The target is a YCII-related domain-containing protein from Rhodobacterales, possibly one domain of it: MYFILLTFAAQKDRLAEYLDGHKAWLQQGFEDGVFLAAGSMTDGEGGAILAVGESEGDLFARVAQDPFVTGGVVEPEIIGVAPTMMDPRLDFLRGGE

The starting binder is a 121-residue nanobody: EVQLVESGGGVVQPGGSLRLSCAASGFTFSDYAMYWYRQAAGIERELIASINIGGNALYVKSVKGRFTISRDNSENTMYLQMNSLRAEDTGLYYCATDLDPYDPSPIPSHWGQGTLVTVSS

The two are predicted to dock like this:
Amino acid sequence: MYFILLTFAAQKDRLAEYLDGHKAWLQQGFEDGVFLAAGSMTDGEGGAILAVGESEGDLFARVAQDPFVTGGVVEPEIIGVAPTMMDPRLDFLRGGE
Amino acid sequence: EVQLVESGGGVVQPGGSLRLSCAASGFTFSDYAMYWYRQAAGIERELIASINIGGNALYVKSVKGRFTISRDNSENTMYLQMNSLRAEDTGLYYCATDLDPYDPSPIPSHWGQGTLVTVSS
């Protein structure tokens, strides 16, 4: 599984210009079954996404096409995690890994 | 008419260097992110590097530290400096961009024809 951090970067003042494209990009990630959760960081410094269901290379290509990334609104970081402990409410992730 | 034309491919020894260029025309180059993809024989094209409108770069792990993507907006040209080349870097290298921001496809909308890089002893 992967955590995607989208930290505000140099062009963050252009957020409104890229927002509709970013929302469409997020929606496609959920429709593709790749994104499980997305939200704003509570400190206001950006957003985060929980992702599964595709390789690191495919996820890299997906993230590189986020309008917020291409427009410089955010800088992405992809953190791969091999889970060793999971709440039973997330057991559905074990069968599809 | 949108055109992306790669150049700079060739045959090189392991450990050698090459610089690829992508000349772009037919769109406002400075408004779009640019991409380098690589295709080895029998494998799908894979993104290896991207550069956004501000010049910030992303790389896959296999090339990070060895390859450098850059752009010159005044010349409508993107570059890939490839150092410390390995046999697994052999492949067809494509320049690409996505001019349709509402297309949810994971594949860029416009592509060059590719330039061949062969790394052999």
């Amino acid at each position: 599984m992967y955590f995607i951090l989208l930290t505000f970067a140099a062009q963050k003042d252009r957020l409104a210009e890229y927002l509709d494209g970013h929302k469409a990009w997020l929606q496609q990630g959920f429709e593709d079954g790749v994104f499980l959760a997305a939200g704003s960081m509570t400190d206001g410094e950006g957003g985060a996404i929980l992702a599964v269901g595709e390789s690191e290379g495919d996820l890299f290509a997906r993230v590189a096409q986020d309008p917020f990334v291409t427009g410089g609104v955010v800088e992405p970081e992809i953190i791969g995690v091999a889970p060793t402990m999971m709440d039973p409410r997330l057991d559905f992730l074990r069968g599809g890994e | 008419e949108v055109q992306l034309v790669e150049s700079g491919g060739g045959v090189v020894q392991p450990g050698g260097s090459l610089r690829l260029s992508c000349a772009a025309s037919g769109f406002t180059f400075s408004d779009y992110a640019m991409y380098w993809y690589r295709q080895a024989a029998g494998i799908e094209r894979e993104l290896i590097a991207s550069i956004n409108i501000g010049g910030n770069a992303l790389y896959v792990k296999s090339v990070k530290g060895r390859f450098t993507i850059s752009r010159d907006n005044s010349e409508n040209t993107m570059y890939l400096q490839m150092n410390s080349l390995r046999a697994e870097d052999t492949g067809l290298y494509y320049c690409a961009t996505d001019l349709d921001p509402y297309d949810p496809s994971p594949i860029p909308s416009h592509w060059g024809q590719g330039t061949l890089v062969t790394v052999s002893s």

The site is mostly helical, centred on target residues Phe60 to Gly71 and flanked by a helix running from Glu17 to Gln28 and a strand bearing Glu75 and Pro76. The nanobody meets it with all three binding loops (CDR1, CDR2 and CDR3) and part of its framework. Numbering is sequential along each chain and follows no antibody scheme. Replaced residues always belong to the binder, and the residues they touch belong to the target. All structures and binding outcomes here are predicted, not measured.

Round 1 makes Tyr35→Asn + Asn56→Lys + Pro101→Ile. Tyr35, in CDR1, lies against Ala64 and Gln65 and hydrogen-bonds to the Ala64 backbone, while Asn56 (CDR2) and Pro101 (CDR3) have no steady partners. The predicted grip on the target tightens, and this variant becomes the best design so far. Lys56 forms a salt bridge with Glu75, whereas Asn35 only grazes Gln65 and Ile101 grazes Gly21 and Pro67. The new charge pair may outweigh the lost tyrosine contacts, though no replacement is isolated.

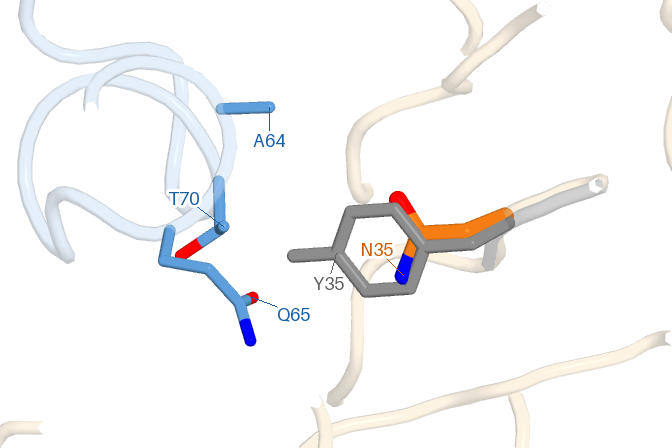
Tyr35→Asn beside target Ala64, Gln65 and Thr70, with the old side chain gray, the new one orange and target residues blue. Only one of the repeated predictions is pictured each time, with dashes for its possible hydrogen bonds; the description keeps to bonds found in a majority of the models.

Round 2 tries Ile53→His + Pro104→Ile. Ile53, in CDR2, shares a backbone hydrogen bond with Thr70 and rests on Gly71; Pro104, in CDR3, rests on Gln28. The computed consequence for complex formation is a large loss. No reliable binding arrangement emerges, so contacts cannot explain the result.

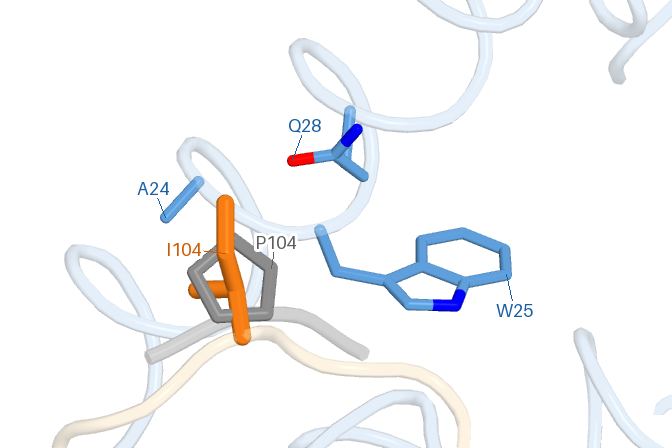
Pro104→Ile beside target Ala24, Trp25 and Gln28.

Round 3 tries Leu58→Val + Tyr102→Phe + Pro106→Phe. Leu58, in CDR2, sits against Phe60 and Pro76. In CDR3, Tyr102 covers Asp20 and Gly21, and Pro106 meets Arg62. Modeling suggests that the binder loses much of its affinity. The variant cannot be placed with confidence, though a shorter side chain at 58 or a reshaped CDR3 could be responsible.

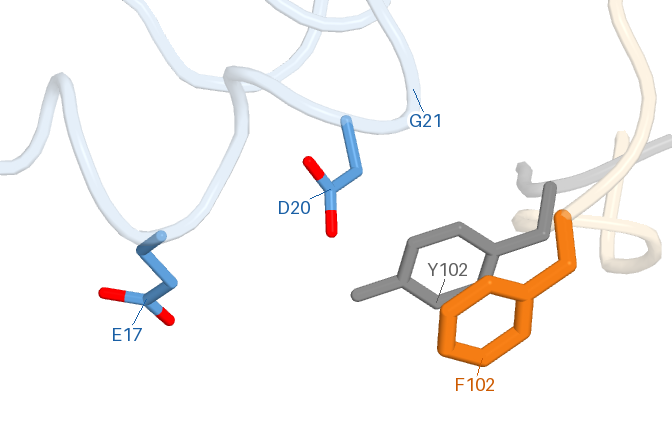
Tyr102→Phe, laid onto the earlier design's pose, beside target Glu17, Asp20 and Gly21.

Round 4 makes Ala33→His + Tyr102→His + Pro108→Ser. Ala33, in CDR1, touches Thr70, Tyr102 covers Asp20 and Gly21, and Pro108, in CDR3, touches Gln65. The modelled grip loosens sharply. His33 keeps Thr70 and hydrogen-bonds to Gln65, but His102 only brushes Glu17 and Ser108 only brushes Gln65. The added bond apparently fails to offset poorer CDR3 packing or the extra bulk at 33.

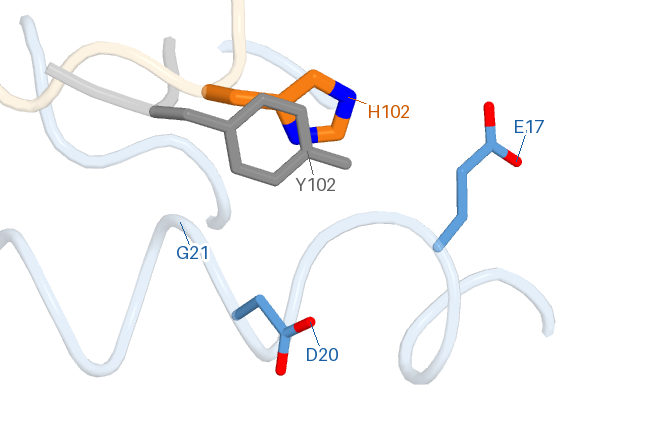
Tyr102→His beside target Glu17, Asp20 and Gly21.

Round 5 combines Ile53→Gln + Pro106→Asn, changing the residue against Thr70 and Gly71 and the one against Arg62. The predicted effect on binding is a large loss. There is no dependable complex to inspect, but both replacements exchange a nonpolar, constrained residue for a flexible polar one, which may unsettle the loops.

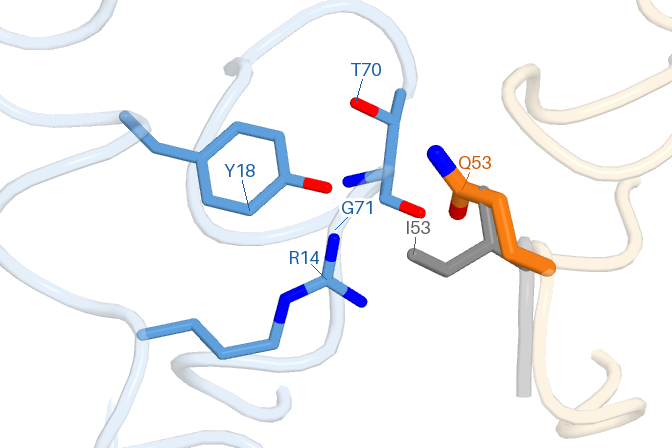
Ile53→Gln, laid onto the earlier design's pose, beside target Arg14, Tyr18, Thr70 and Gly71.

Round 6 tries Ser50→Ile + Ile53→Asn + Pro106→Met. Ser50, in CDR2, just reaches Ala64, while Ile53 holds Thr70 and Gly71 and Pro106 meets Arg62. Modeling suggests a steep fall in affinity. The binder's placement is uncertain, and the three effects cannot be separated.

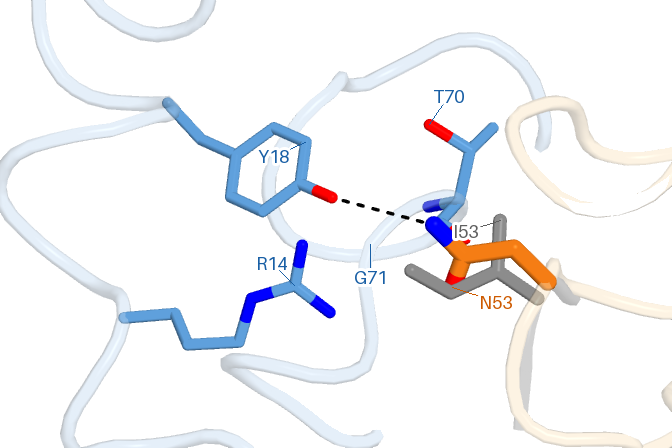
Ile53→Asn beside target Arg14, Tyr18, Thr70 and Gly71.

Round 7 makes Asp98→Asn + Pro108→Asn, at two CDR3 positions that lean on Gln65. The predicted grip neither tightens nor loosens, and the round 1 design is kept. Asn98 only grazes Gln65 and Asn108 has no steady partner, but binder Tyr37 gains a hydrogen bond to that glutamine. Gains and losses across the interface seem to balance.

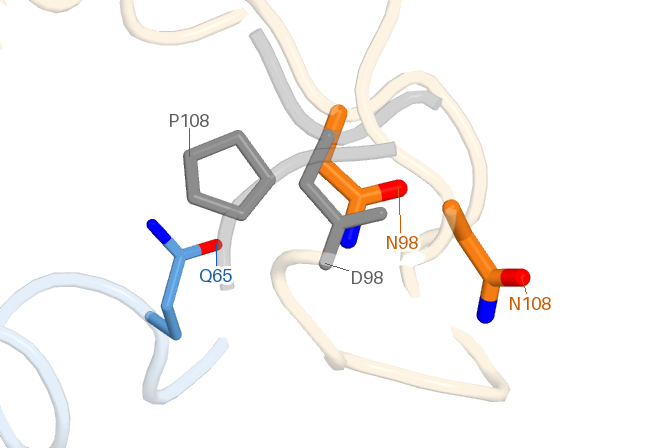
Asp98→Asn + Pro108→Asn beside target Gln65.

Round 8 makes Asn35→Tyr + Gly54→Val. Asn35 scarcely reaches Gln65, and Gly54, in CDR2, has no steady contact. The computed consequence for complex formation is a gain, making this the best design so far. Tyr35 recovers its packing and its hydrogen bond to the Ala64 backbone, and Val54 meets Gln11, although binder Tyr102 loses its hold on Asp20 and Gly21. Both larger side chains plausibly span gaps that the smaller residues leave open.

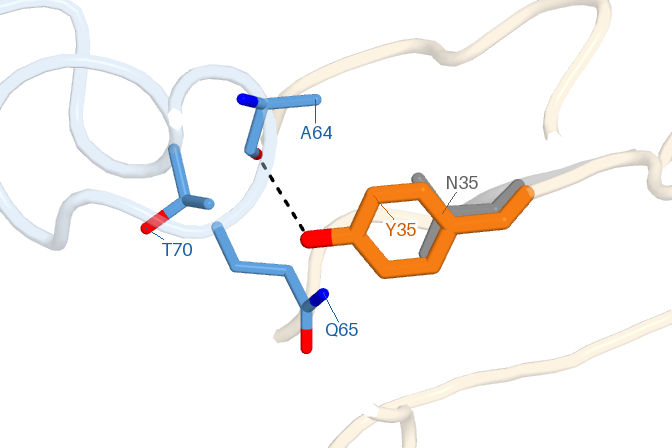
Asn35→Tyr beside target Ala64, Gln65 and Thr70.

Round 9 tries Ile53→Asn + Leu58→Met. Ile53 holds Thr70 and Gly71, and Leu58 nestles among Phe60, Ala64 and Pro76. Modeling suggests that the binder loses affinity. Both new residues keep these partners, and Asn53 even adds a hydrogen bond to Tyr18, so the contacts do not explain the decline.

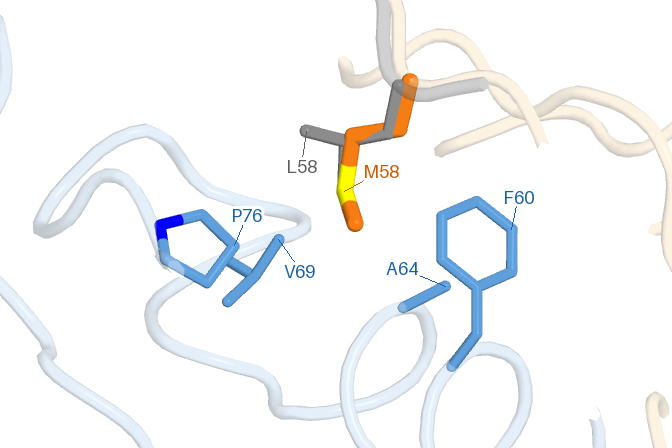
Leu58→Met beside target Phe60, Ala64, Val69 and Pro76.

Round 10 makes Leu58→Ile + Tyr59→Asn. Leu58 occupies the same nonpolar patch, and its CDR2 neighbour Tyr59 skims Phe60. The predicted grip loosens greatly. Ile58 keeps Phe60 and Pro76 but loses Ala64, while Asn59 still skims Phe60. The patch may prefer leucine's shape, or the tyrosine ring may support the loop.

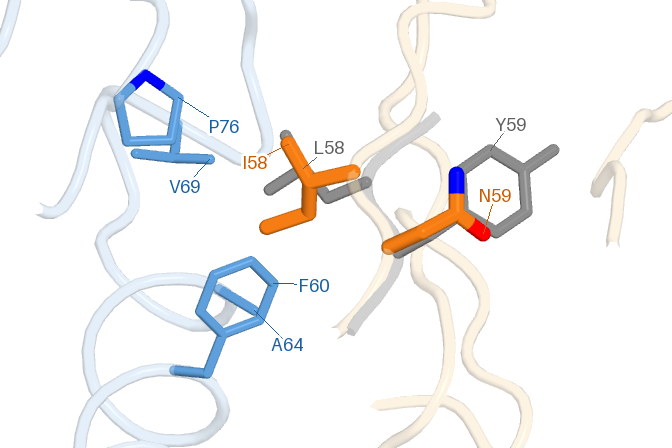
Leu58→Ile + Tyr59→Asn beside target Phe60, Ala64, Val69 and Pro76.

Round 11 tries Ala33→Asn + Leu58→Arg + Ile107→Thr. Ala33 touches Thr70, Leu58 touches Phe60, Ala64 and Pro76, and Ile107, in CDR3, brushes Gln65. The modelled effect on binding is a large loss. No trustworthy complex results, but placing a charge against a nonpolar patch is a likely contributor.

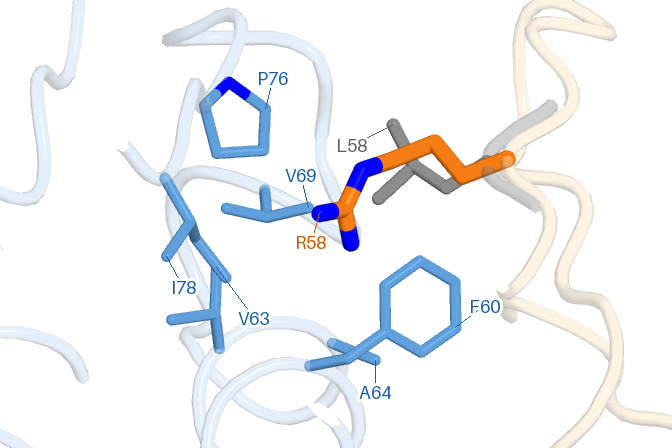
Leu58→Arg among target Phe60, Val63, Ala64, Val69, Pro76 and Ile78.

Round 12 makes Lys56→His + Asp98→Gln. Lys56 forms the salt bridge with Glu75, and Asp98 now only grazes Gln65. Modeling suggests that the binder gains affinity, and this becomes the best design so far. His56 lies against Glu75 without a salt bridge, and Gln98 still grazes Gln65. Elsewhere, binder Ile101 settles on Pro67 and binder Tyr102 returns to Asp20 and Gly21. The benefit may therefore be indirect, through better seating of CDR3.

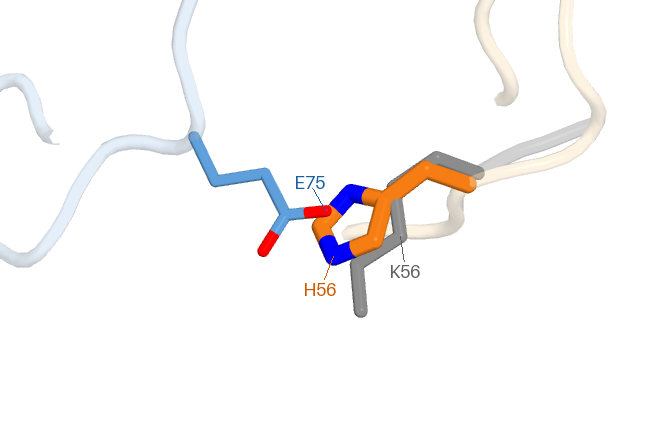
Lys56→His beside target Glu75.

Round 13 tries Gln98→Asn + Ile101→Pro + Ile107→Thr. Gln98 and Ile107 lightly touch Gln65, and Ile101 rests on Tyr18 and Pro67. The predicted grip is about the same, so the round 12 design stays. Asn98 hydrogen-bonds to Gln65, Pro101 only grazes Gly21, and Thr107 has no steady partner. Either the new bond offsets the lost packing or that packing matters little.

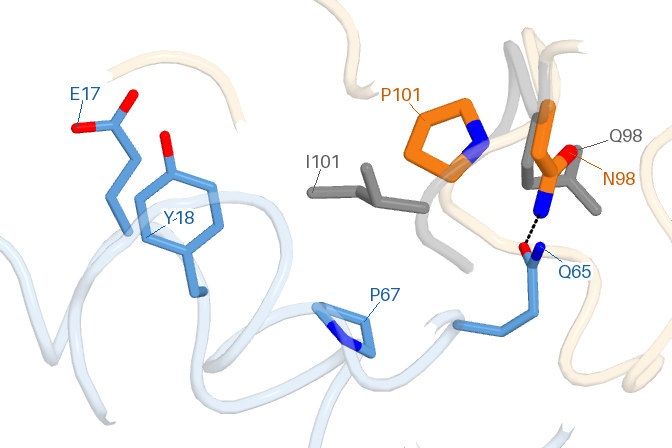
Gln98→Asn + Ile101→Pro beside target Glu17, Tyr18, Gln65 and Pro67.

Round 14 makes Tyr35→Val + Tyr102→Phe. Tyr35 lies against Ala64 and bonds to its backbone, and Tyr102 covers Asp20 and Gly21. The computed consequence for complex formation is a loss. Phe102 keeps both partners, whereas Val35 gives up Ala64 and merely brushes Gln65. Valine, short and lacking a hydroxyl, is the likelier cause.

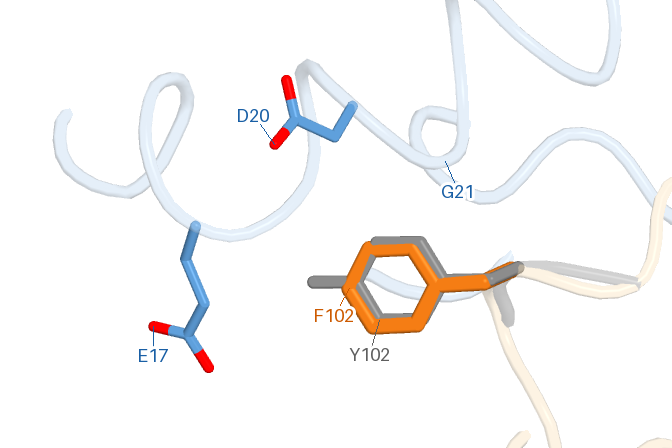
Tyr102→Phe beside target Glu17, Asp20 and Gly21.

Round 15 tries Tyr59→Phe + Tyr102→Phe, removing hydroxyls from the ring that skims Phe60 and the ring over Asp20 and Gly21. Modeling suggests that the binder retains its affinity, and the best design so far is unchanged. Both rings keep their contacts. Their hydroxyls appear dispensable, which strengthens the case against Val35 in round 14.

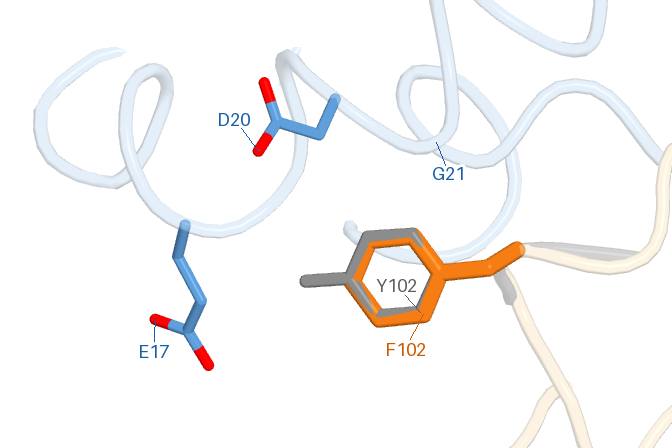
Tyr102→Phe with target Glu17, Asp20 and Gly21.

Round 16 makes Ile53→Asn + Pro104→Leu. Ile53 holds Thr70 and Gly71, and Pro104 rests on Gln28. The modelled grip loosens markedly. Asn53 again adds a bond to Tyr18 and Leu104 reaches Ala24 as well as Gln28, but binder Ile101 leaves Pro67. Added contacts are evidently not enough, perhaps because isoleucine and proline help to shape their loops.

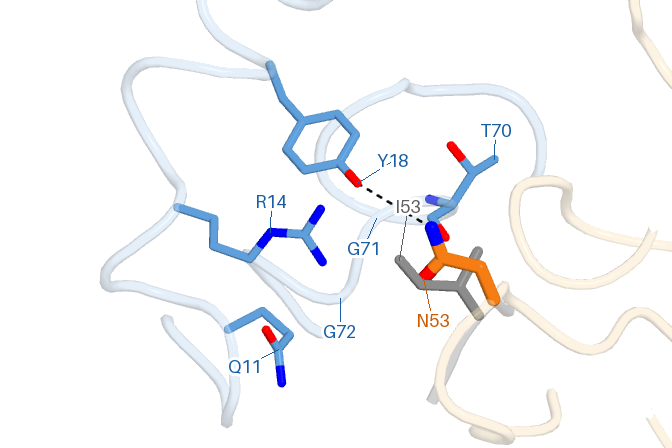
Ile53→Asn among target Gln11, Arg14, Tyr18, Thr70, Gly71 and Gly72.

Round 17 tries Ser50→Asn + Ile101→Val. Ser50 just reaches Ala64, and Ile101 rests on Tyr18 and Pro67. The predicted effect on binding is a loss. Asn50 brushes Phe60 and Ala64, Val101 only grazes Gly21, and binder Tyr102 leaves Asp20. Reduced packing may contribute, but proline at 101 is tolerated in round 13, so the larger residue at 50 is also suspect.

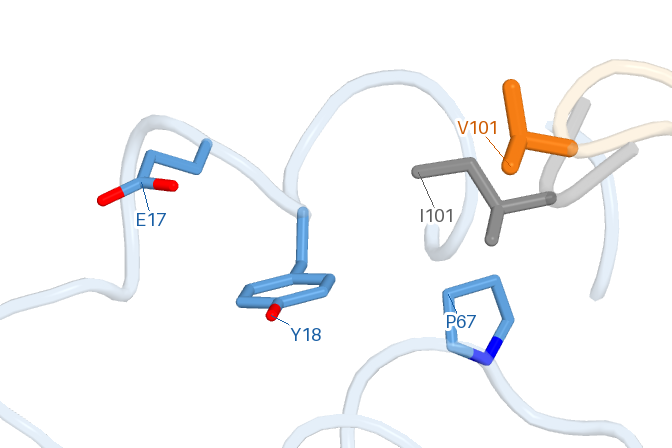
Ile101→Val beside target Glu17, Tyr18 and Pro67.

Round 18 makes Pro106→Gly + Ser109→Asp in CDR3. Pro106 lightly touches Ala61, Arg62 and Gln65, and Ser109 has no steady partner. Modeling suggests that affinity falls. Target Gln65 gains hydrogen bonds with binder Tyr37 and the backbones of Gly106 and Ile107, but Asp109 finds no partner and binder Ile101 leaves Pro67. Glycine's flexibility may cost more than those bonds return.

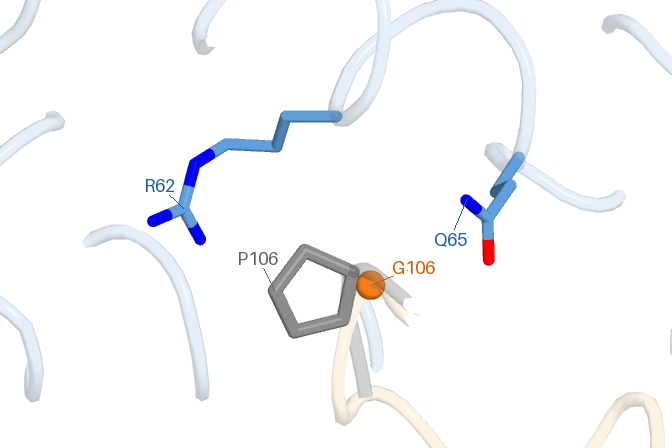
Pro106→Gly beside target Arg62 and Gln65.

Round 19 tries Gln98→Tyr + Tyr102→Asn + Ser105→Asp, all in CDR3. Gln98 and Ser105 graze Gln65, and Tyr102 covers Asp20 and Gly21. The predicted grip loosens. Tyr98 lies against Gln65 and Asp105 still grazes it, but Asn102 only brushes Gly21 and Ala24, and binder Ile101 and Pro108 lose packing. Removing the broad ring over Gly21 is one plausible cause.

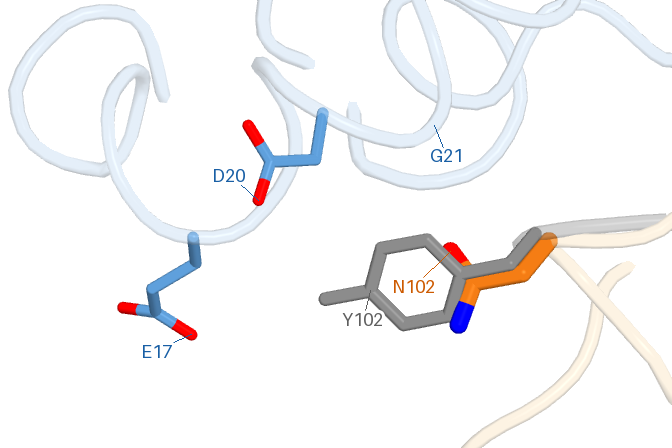
Tyr102→Asn beside target Glu17, Asp20 and Gly21.

The best design overall comes from round 12. It differs from the start by Gly54→Val + Asn56→His + Asp98→Gln + Pro101→Ile, has a confidently modelled interface, and is predicted to bind far better. Its sequence is: EVQLVESGGGVVQPGGSLRLSCAASGFTFSDYAMYWYRQAAGIERELIASINIVGHALYVKSVKGRFTISRDNSENTMYLQMNSLRAEDTGLYYCATQLDIYDPSPIPSHWGQGTLVTVSS

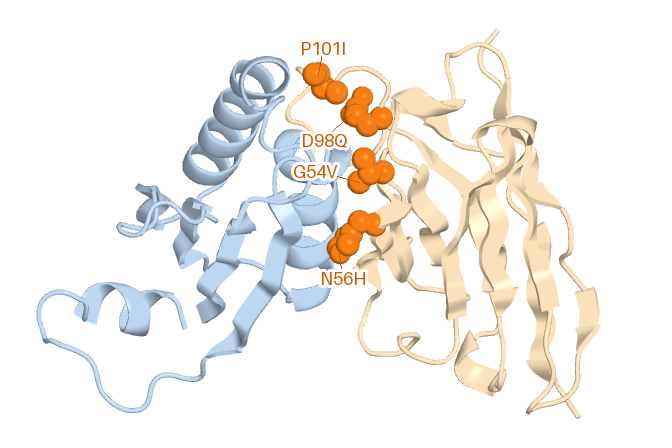
The final complex, with the target pale blue, the binder pale orange and side chains that differ from the start as orange spheres.

The predictions favor a binder that fits closely along the target from Phe60 to Gly71, although each preference is inferred from replacements made in groups. The core is binder Tyr35, long enough to hydrogen-bond to the Ala64 backbone, nonpolar Ile53 at Thr70 and Gly71, and Leu58 against Phe60 and Pro76. Several supporting contacts are never varied: binder Asn52 bonds to the Val69 backbone, binder Leu47 and Val60 meet target Phe60, and binder Lys61 pairs with target Glu56.

Around this core, the favored design puts valine at 54 against Gln11, histidine at 56 against Glu75, and a six-membered aromatic ring at 102 over Asp20 and Gly21. It also has glutamine at 98 and isoleucine at 101, though these positions seem more forgiving. The predictions argue against enlarging binder Ala33 or Ser50, making position 53 polar, changing the shape or charge of Leu58, and giving up Pro104 or Pro106. On this surface, they favor preserving fit and loop shape over simply adding hydrogen bonds.